Minibinder design against a Bacillus cereus group 5'-nucleotidase

The surface this binder covers combines the exposed edge of a β-strand with the largely hydrophobic face of a neighbouring helix. It belongs to a 5'-nucleotidase from the Bacillus cereus group, and the sequence used may be just one domain of the enzyme. All structures and binding effects here are computed rather than measured, so they may be mistaken.

Target sequence: MHNWKVTGVDTHSSEHKAVVDLVNKGILEIPKTEDGKYTNIASINTKDAITKEEIVALSQKVNINPNQFNHVKTKGEFYKKLNKIIEKM

Starting minibinder, 91 residues: LSKYKYAVIMVDDEGNPVLDPYETKEEALEAFKELKKKYPNNPVFVAVRAYVVPGYEPLLVIEDEDGNIHIIGLSPEEAEMLAEVLREVFQ

Predicted complex (target, then binder):
């Protein structure tokens, strides 16, 4: 967490925590809609499949070998492992 | 410990999040349906968790039962207000 005390936060899902941590670090960026009213909304489902293209793009952004993610199948699995590797760096 | 387990969050026509808390899923789903009927083009979410994260820019994070994470960029003023509201609703 940055400079705020976050109240009411449930840390139940480590995958959800990993997504939030990556966004807070500026690593995972919020995609914008074409409509200016909703440009600040990004949605991620951790159960969705992760693509090879997505793995390569984000791994290259943080200088991690994308081959470390050959076994992940979902976005949640990918972000959880990526965040764990980054925390060790 | 708050008795509320759910919140229904809509982004209004000005881009501002508006939040109403509920004790049960059934109540939250009914509210969701009414909001989508009244505001069919506005984003509406049923949250099991919601919180404000300071960082690169202030963020409202909305988590639902289906594994969706919705992230909404906030102005500093919105972030202060929502953090207060969420503290009162969920804590």
């Amino acid at each position: 967490m940055h400079n705020w005390k976050v109240t009411g936060v449930d840390t139940h899902s480590s995958e959800h925590k990993a997504v939030v941590d990556l966004v807070n670090k500026g690593i995972l960026e919020i995609p914008k809609t074409e409509d200016g009213k909703y440009t600040n909304i990004a949605s991620i489902n951790t159960k969705d499949a992760i693509t090879k293209e997505e793995i390569v793009a984000l791994s290259q952004k943080v200088n991690i070998n994308p081959n470390q993610f050959n076994h992940v199948k979902t976005k949640g699995e990918f972000y959880k492992k990526l965040n764990k590797i980054i925390e060790k760096m | 410990l708050s008795k509320y387990k759910y919140a229904v969050i809509m982004v209004d026509d000005e881009g501002n999040p508006v939040l109403d808390p509920y004790e049960t899923k059934e109540e939250a789903l009914e509210a969701f349906k009414e909001l989508k009927k009244k505001y069919p083009n506005n984003p509406v979410f049923v949250a099991v968790r919601a919180y404000v994260v300071p960082g690169y820019e202030p963020l409202l994070v909305i988590e639902d039962e289906d594994g969706n994470i919705h992230i909404i960029g906030l102005s500093p003023e919105e972030a202060e207000m929502l953090a207060e509201v969420l503290r009162e609703v969920f804590q």

At the start, the binder's fifth strand and the loop before it run along target N40 to T46, joined by backbone hydrogen bonds from G67, I69, I71 and G73. Binder V61, E63, I69 and I71 rest against the target helix at H16, V19, V20 and V23. Each round alters the baseline, the best design so far, and is compared with it. All substitutions are in the binder.

Round 1. P43→D, L59→F and Q91→R reduce predicted binding sharply, and the variant cannot be placed reliably on the target. In the baseline, loop residue P43 lies against target Y38 and I41, L59 grazes target V23, and Q91 makes no lasting contact. Putting a charge where proline meets two hydrophobic side chains is one plausible cost.

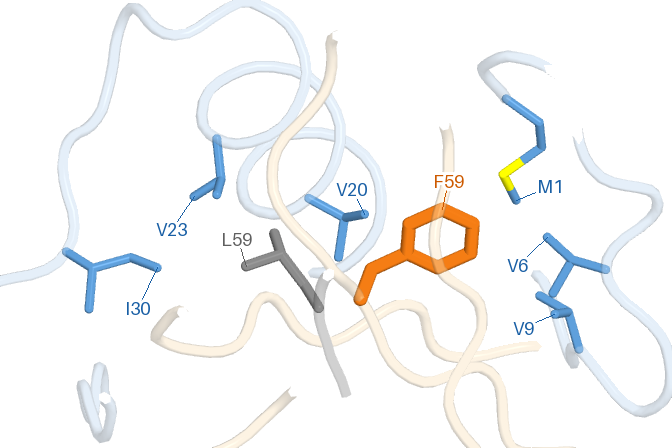
L59→F overlaid on the baseline pose near target V20, V23 and I30, with the old side chain gray, the new one orange and target residues blue. Each close-up shows one of several predicted models, with close polar atoms joined by dashes; the text follows the consensus of the predictions, so the two can differ.

Round 2. R49→F, P54→D and I69→Y are predicted to be very harmful, leaving no trustworthy pose. Binder R49 normally sits against target D10, P54 brushes target N24, and I69 fits against target H16 and V19. Phenylalanine gives up a positive charge beside an acid, and tyrosine may be too bulky for the isoleucine's site.

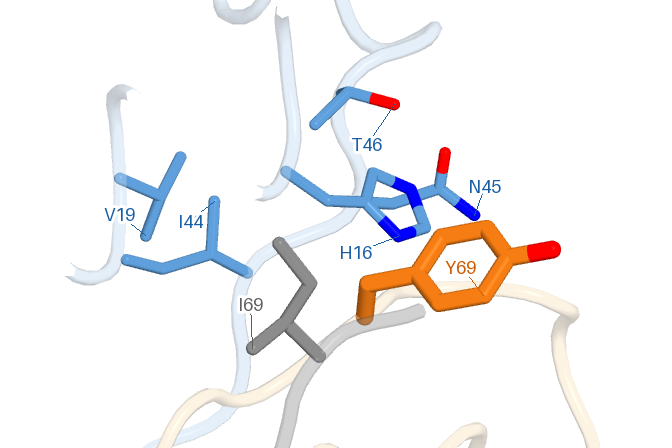
I69→Y overlaid on the baseline pose, with target H16, V19 and I44.

Round 3. With E63→D, D66→I and I72→E, predicted binding falls steeply and the pose is uncertain. Baseline E63 hydrogen-bonds to target H16, D66 has a backbone-mediated bond to target N45, and I72 covers target I41. Glutamate at 72 would replace a hydrophobic contact with a charge, which may be costly.

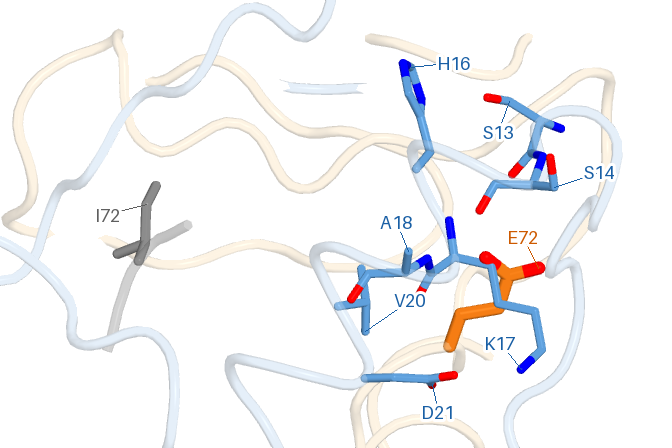
I72→E overlaid on the baseline pose, with target H16, K17 and V20.

Round 4. D13→N, E63→D and E80→M are predicted to be harmless, with binding about unchanged, and are not kept. The shorter D63 still bonds to target H16 and adds a bond to H12, while N13 stays peripheral and M80 stays off the target. Binder Y51 gains contact with H16, but G67 loses its backbone bond to target T46 and N68 its packing against N45. Since aspartate is tolerated here, the other two substitutions become likelier causes of the loss in round 3.

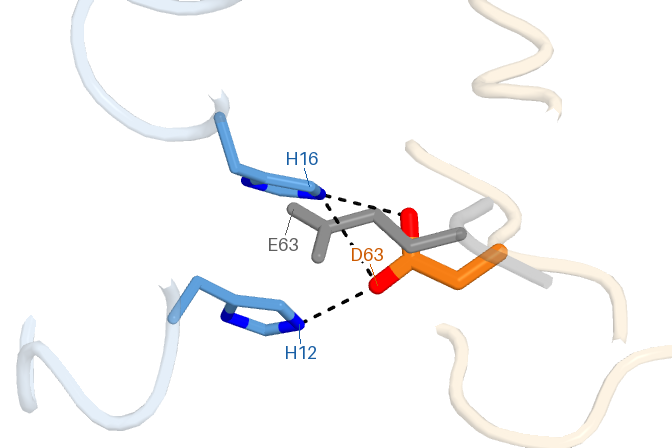
E63→D beside target H12 and H16.

Round 5. Predicted binding is reduced by N41→E, I69→F and Q91→R, and no dependable pose emerges. Binder N41 only skims target Y38 in the baseline, and Q91 has no stable partner. That makes I69 the main suspect: phenylalanine is hydrophobic, but its ring may fit poorly against target H16 and V19.

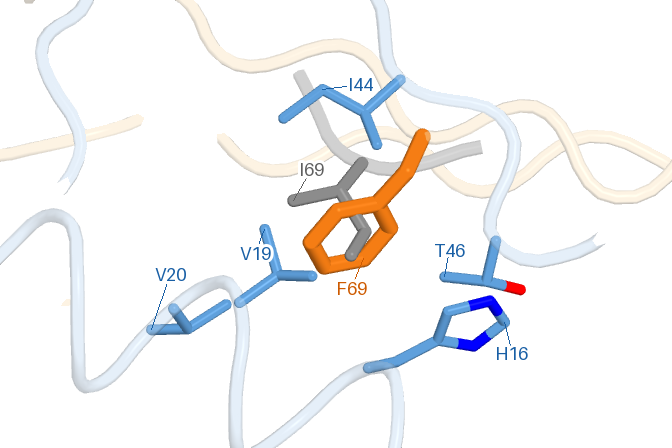
I69→F near target H16, V19, V20 and I44.

Round 6. R49→N, I69→E and H70→F bring a large drop in predicted binding, with the placement unresolved. Each alters an existing contact: R49 with target D10, I69 with the target helix, and H70 with target S43. Phenylalanine cannot reproduce the histidine's side-chain hydrogen bonding, and a carboxylate seems a poor partner for target V19.

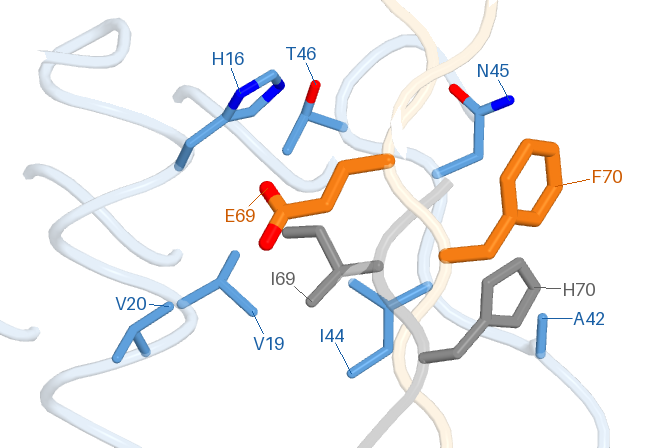
I69→E and H70→F, with target H16, V19, A42 and I44.

Round 7. The combination of P54→Y, L59→K and I69→E is predicted to be harmful and again yields no reliable pose. Baseline P54 and L59 touch target N24 and V23 only lightly. The charge at the more closely packed position 69 is the likelier problem, though lysine beside V23 could contribute.

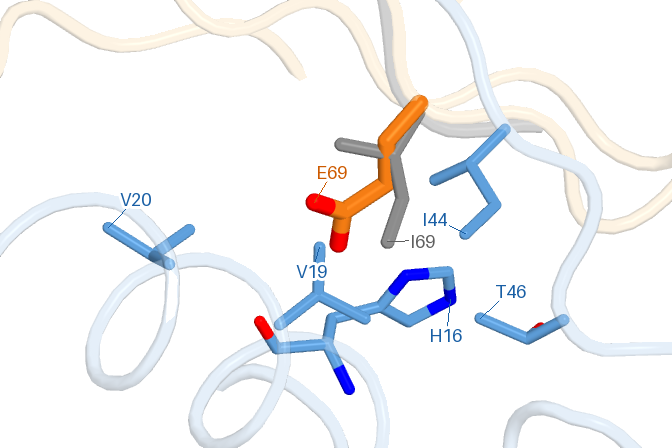
I69→E among target H16, V19, V20 and I44.

Round 8. P17→K, D66→E and G67→W improve predicted binding greatly, and all three enter the baseline. Where glycine offered only a backbone bond to target T46, W67 keeps that bond, adds another and lies against target H12 and K47. An indole suits both a histidine ring and a lysine's long side chain, so it probably drives the gain, although it is not tested alone. E66 preserves the bond to target N45, and K17 makes no stable contact. The pose shifts, bringing binder F45 onto target I41 and I71 onto V20, while P43 leaves Y38.

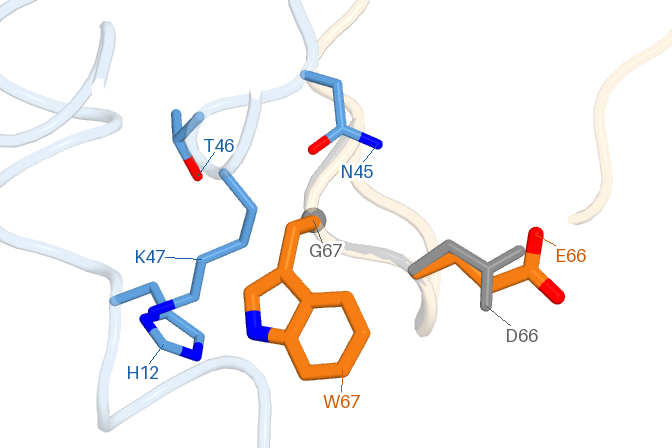
G67→W and D66→E with target H12, N45, T46 and K47, the earlier binder overlaid on the new pose.

Round 9. W67→Y, I69→Q and Q91→E reduce predicted binding. Y67 still meets target H12 and K47 but has one bond fewer to T46. Q69 keeps the strand pairing and bonds to the backbone of target H16, yet loses side-chain packing against I44. Binder I71 comes away from target V20 and V23, P43 regains Y38, and position 91 loses a faint contact with N3. The new polar bond apparently does not repay the lost hydrophobic packing.

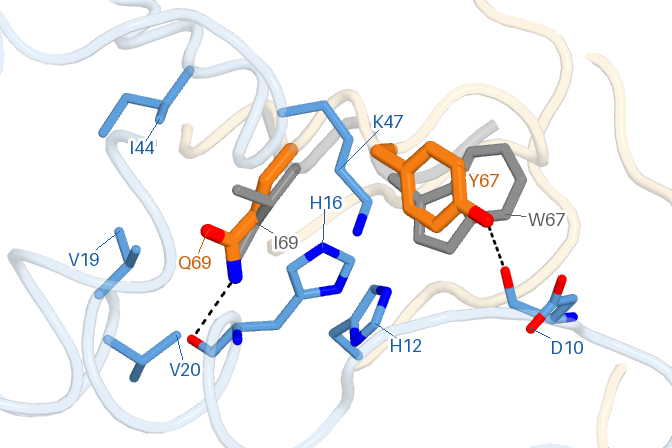
W67→Y and I69→Q, with target H12, H16, V19, I44 and K47.

Round 10. E63→Y, W67→S and I69→L are predicted to be strongly harmful. Y63 lies against target H12 and H16 but loses the hydrogen bond to H16. S67 retains only the K47 contact, giving up H12 and the bonds to T46, and even leucine at 69 loses the packing against target I44. In the shifted pose, binder G15 gains a backbone bond to target K37, but I71 leaves V20 and V23. Removing the large ring at 67 plausibly explains part of the loss.

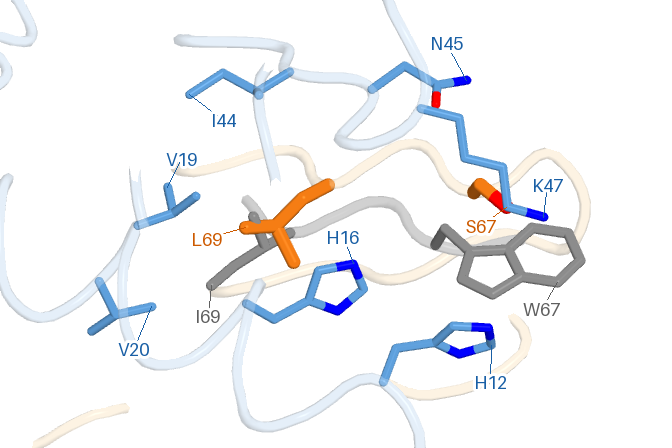
I69→L and W67→S, with target H12, H16, V19, I44 and K47.

Round 11. After E14→D, K17→L and D64→N, predicted binding is much reduced and the pose cannot be trusted. None of these binder residues has a stable target contact in the baseline, so the contacts do not explain the result.

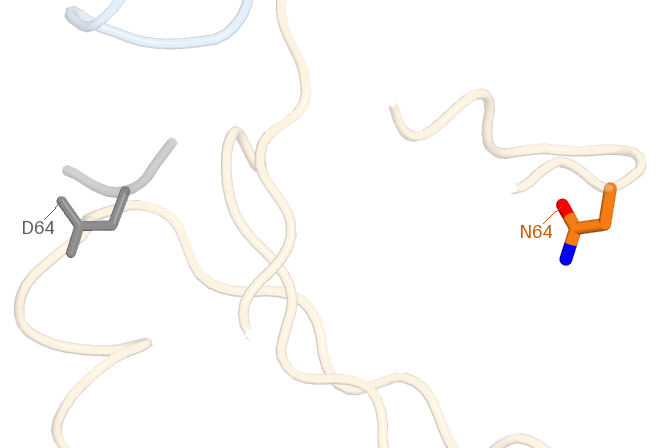
D64→N overlaid on the baseline pose, with no target residue close enough to draw.

Round 12. L59→K, E63→H and N68→Y cut predicted binding heavily, and no credible complex forms. Baseline L59 is at the fringe of target V23, N24 and I30, E63 bonds to target H16, and N68 bonds to target N45. A charge near the hydrophobic patch, or disruption of either polar pair, could be responsible.

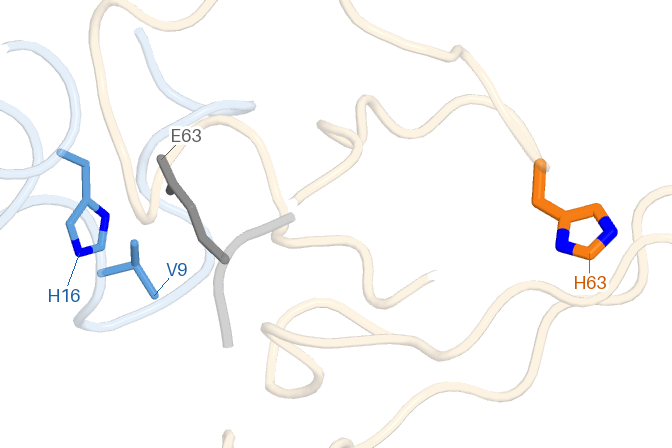
E63→H overlaid on the baseline pose, with target V9 and H16.

Round 13. D12→I, H70→N and I71→Q are predicted to do considerable harm, with no settled pose. Binder D12 is off the interface, but H70 bonds to target S43 and I71 nestles among target V20, V23 and I30. Glutamine's amide is probably ill suited to that hydrophobic cluster, and asparagine at 70 may not reach S43.

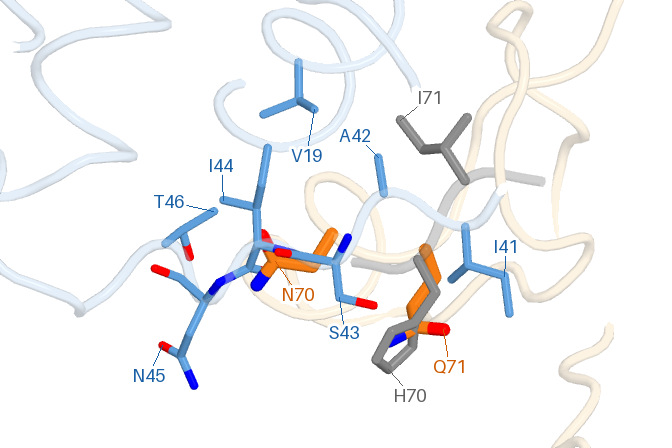
I71→Q and H70→N overlaid on the baseline pose, with target V19, A42, S43 and I44.

Round 14. Predicted binding is greatly reduced with F45→W, E66→Q and I69→Y, and the placement is doubtful. The E66 bond to target N45 involves backbone and might survive a similar side chain. The other substitutions add bulk where F45 meets target I41 and where I69 meets H16, V19 and I44, so crowding is a reasonable inference.

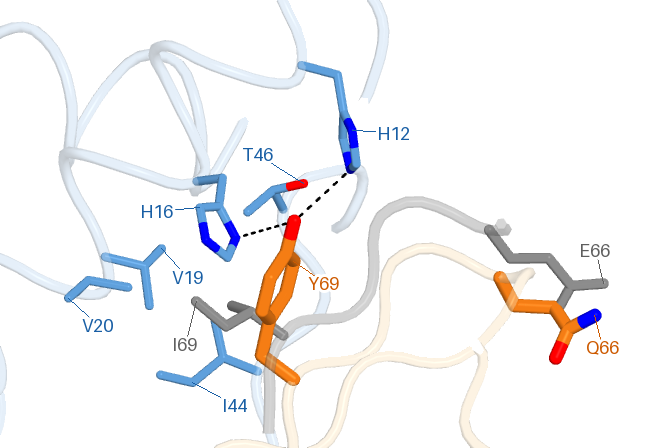
I69→Y and E66→Q, with target H12, H16, V19 and I44.

Round 15. L59→Y, G73→Q and F90→S are predicted to be helpful and are carried forward. Leucine only grazed its neighbours, whereas Y59 lays its ring on target V23 and I30 and hydrogen-bonds to N24, matching a patch that is partly hydrophobic and partly polar. Q73 restores the backbone bond to target N40, which had faded to a light touch. In the second helix, S90 bonds to the backbone of target N3, which F90 only brushed, and contacts W4. Binder A7 and A50 also reach W4 and K17 bonds to target T39, although I71 loses V20. The gain cannot be assigned to any one substitution.

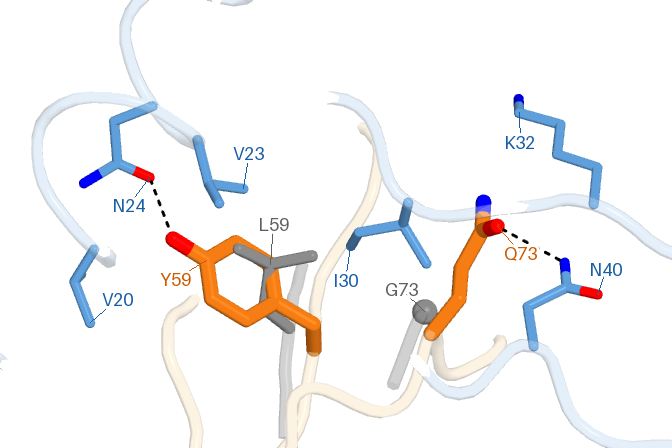
L59→Y and G73→Q, with target V23, N24, I30 and N40.

Round 16. V52→A, E63→N and L86→M lower predicted binding severely and leave the pose undetermined. In the baseline, V52 skims target H2, E63 rests on H16, and L86 rests on W4. The changes are modest, and these contacts do not single out a cause.

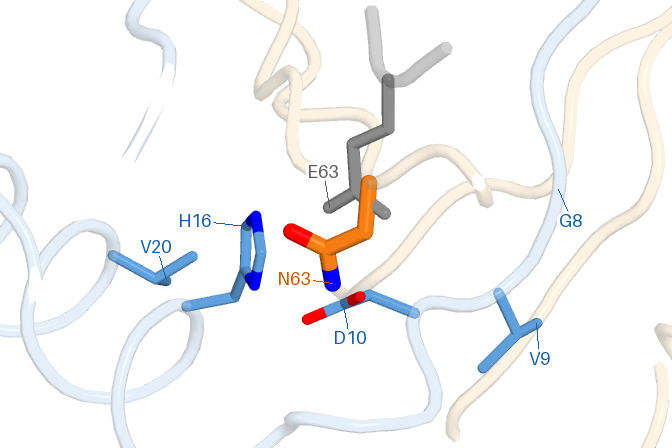
E63→N near target V9, D10, H16 and V20.

Round 17. Y4→E, A47→L and I69→K are predicted to be highly harmful, with no convincing pose. Binder Y4 and A47 lie at the margin of target W4, where added charge or bulk may be disruptive. Lysine at 69 would also bring a charge to target V19 and I44.

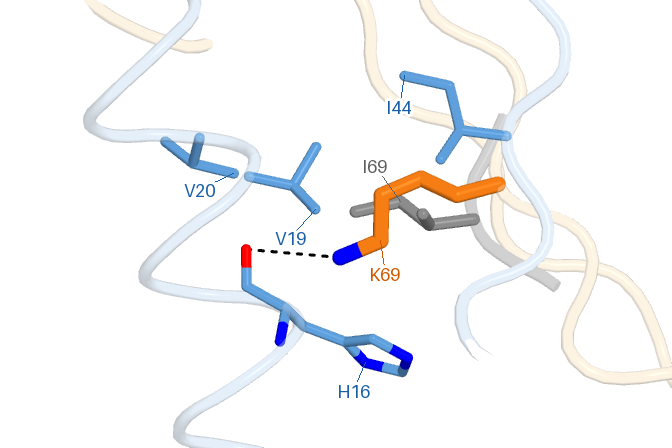
I69→K, with target H16, V19, V20 and I44.

The best design overall comes from round 15 and carries P17→K, L59→Y, D66→E, G67→W, G73→Q and F90→S. Its predicted binding is greatly improved over the start, and its interface is modelled with confidence.

Final sequence: LSKYKYAVIMVDDEGNKVLDPYETKEEALEAFKELKKKYPNNPVFVAVRAYVVPGYEPYLVIEDEEWNIHIIQLSPEEAEMLAEVLREVSQ

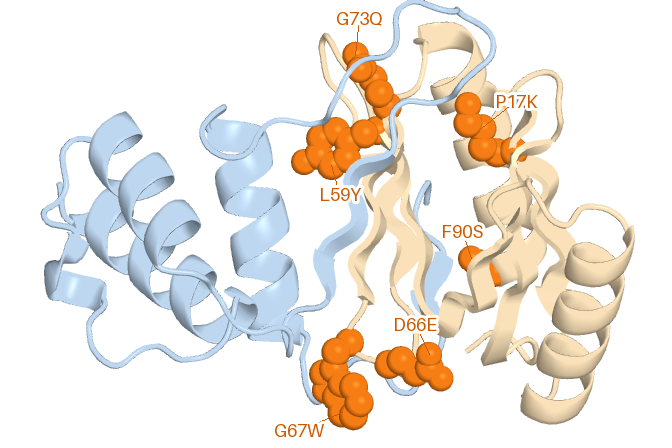
The final complex, with the target pale blue, the binder pale orange and side chains that differ from the start shown as orange spheres.

The predictions favor a binder that pairs backbone to backbone along target N40 to T46 and covers the adjacent helix with hydrophobic side chains. On the binder, that means isoleucine at 69 against target H16, V19 and I44, isoleucine at 71 toward I30, and hydrophobic residues at 45 and 72 over I41. They favor tryptophan at 67 for target H12 and K47, and tyrosine at 59 for V23, I30 and N24. Polar contacts come from binder N68 and H70, which bond to target N45 and S43, while an acid at 63, either glutamate or aspartate, suits target H16. In the final model, binder V48 and A50 also pair with target V6 and W4, and A7, L86, V89 and S90 gather around W4.

The predictions argue against charged or polar residues at binder 69, 71 and 72, aromatic rings at 69, lysine at 59, and a smaller side chain at 67. Every replacement of I69, even leucine, comes with reduced predicted binding. Because substitutions are always made in groups, these preferences remain inferences, best supported where a pattern recurs.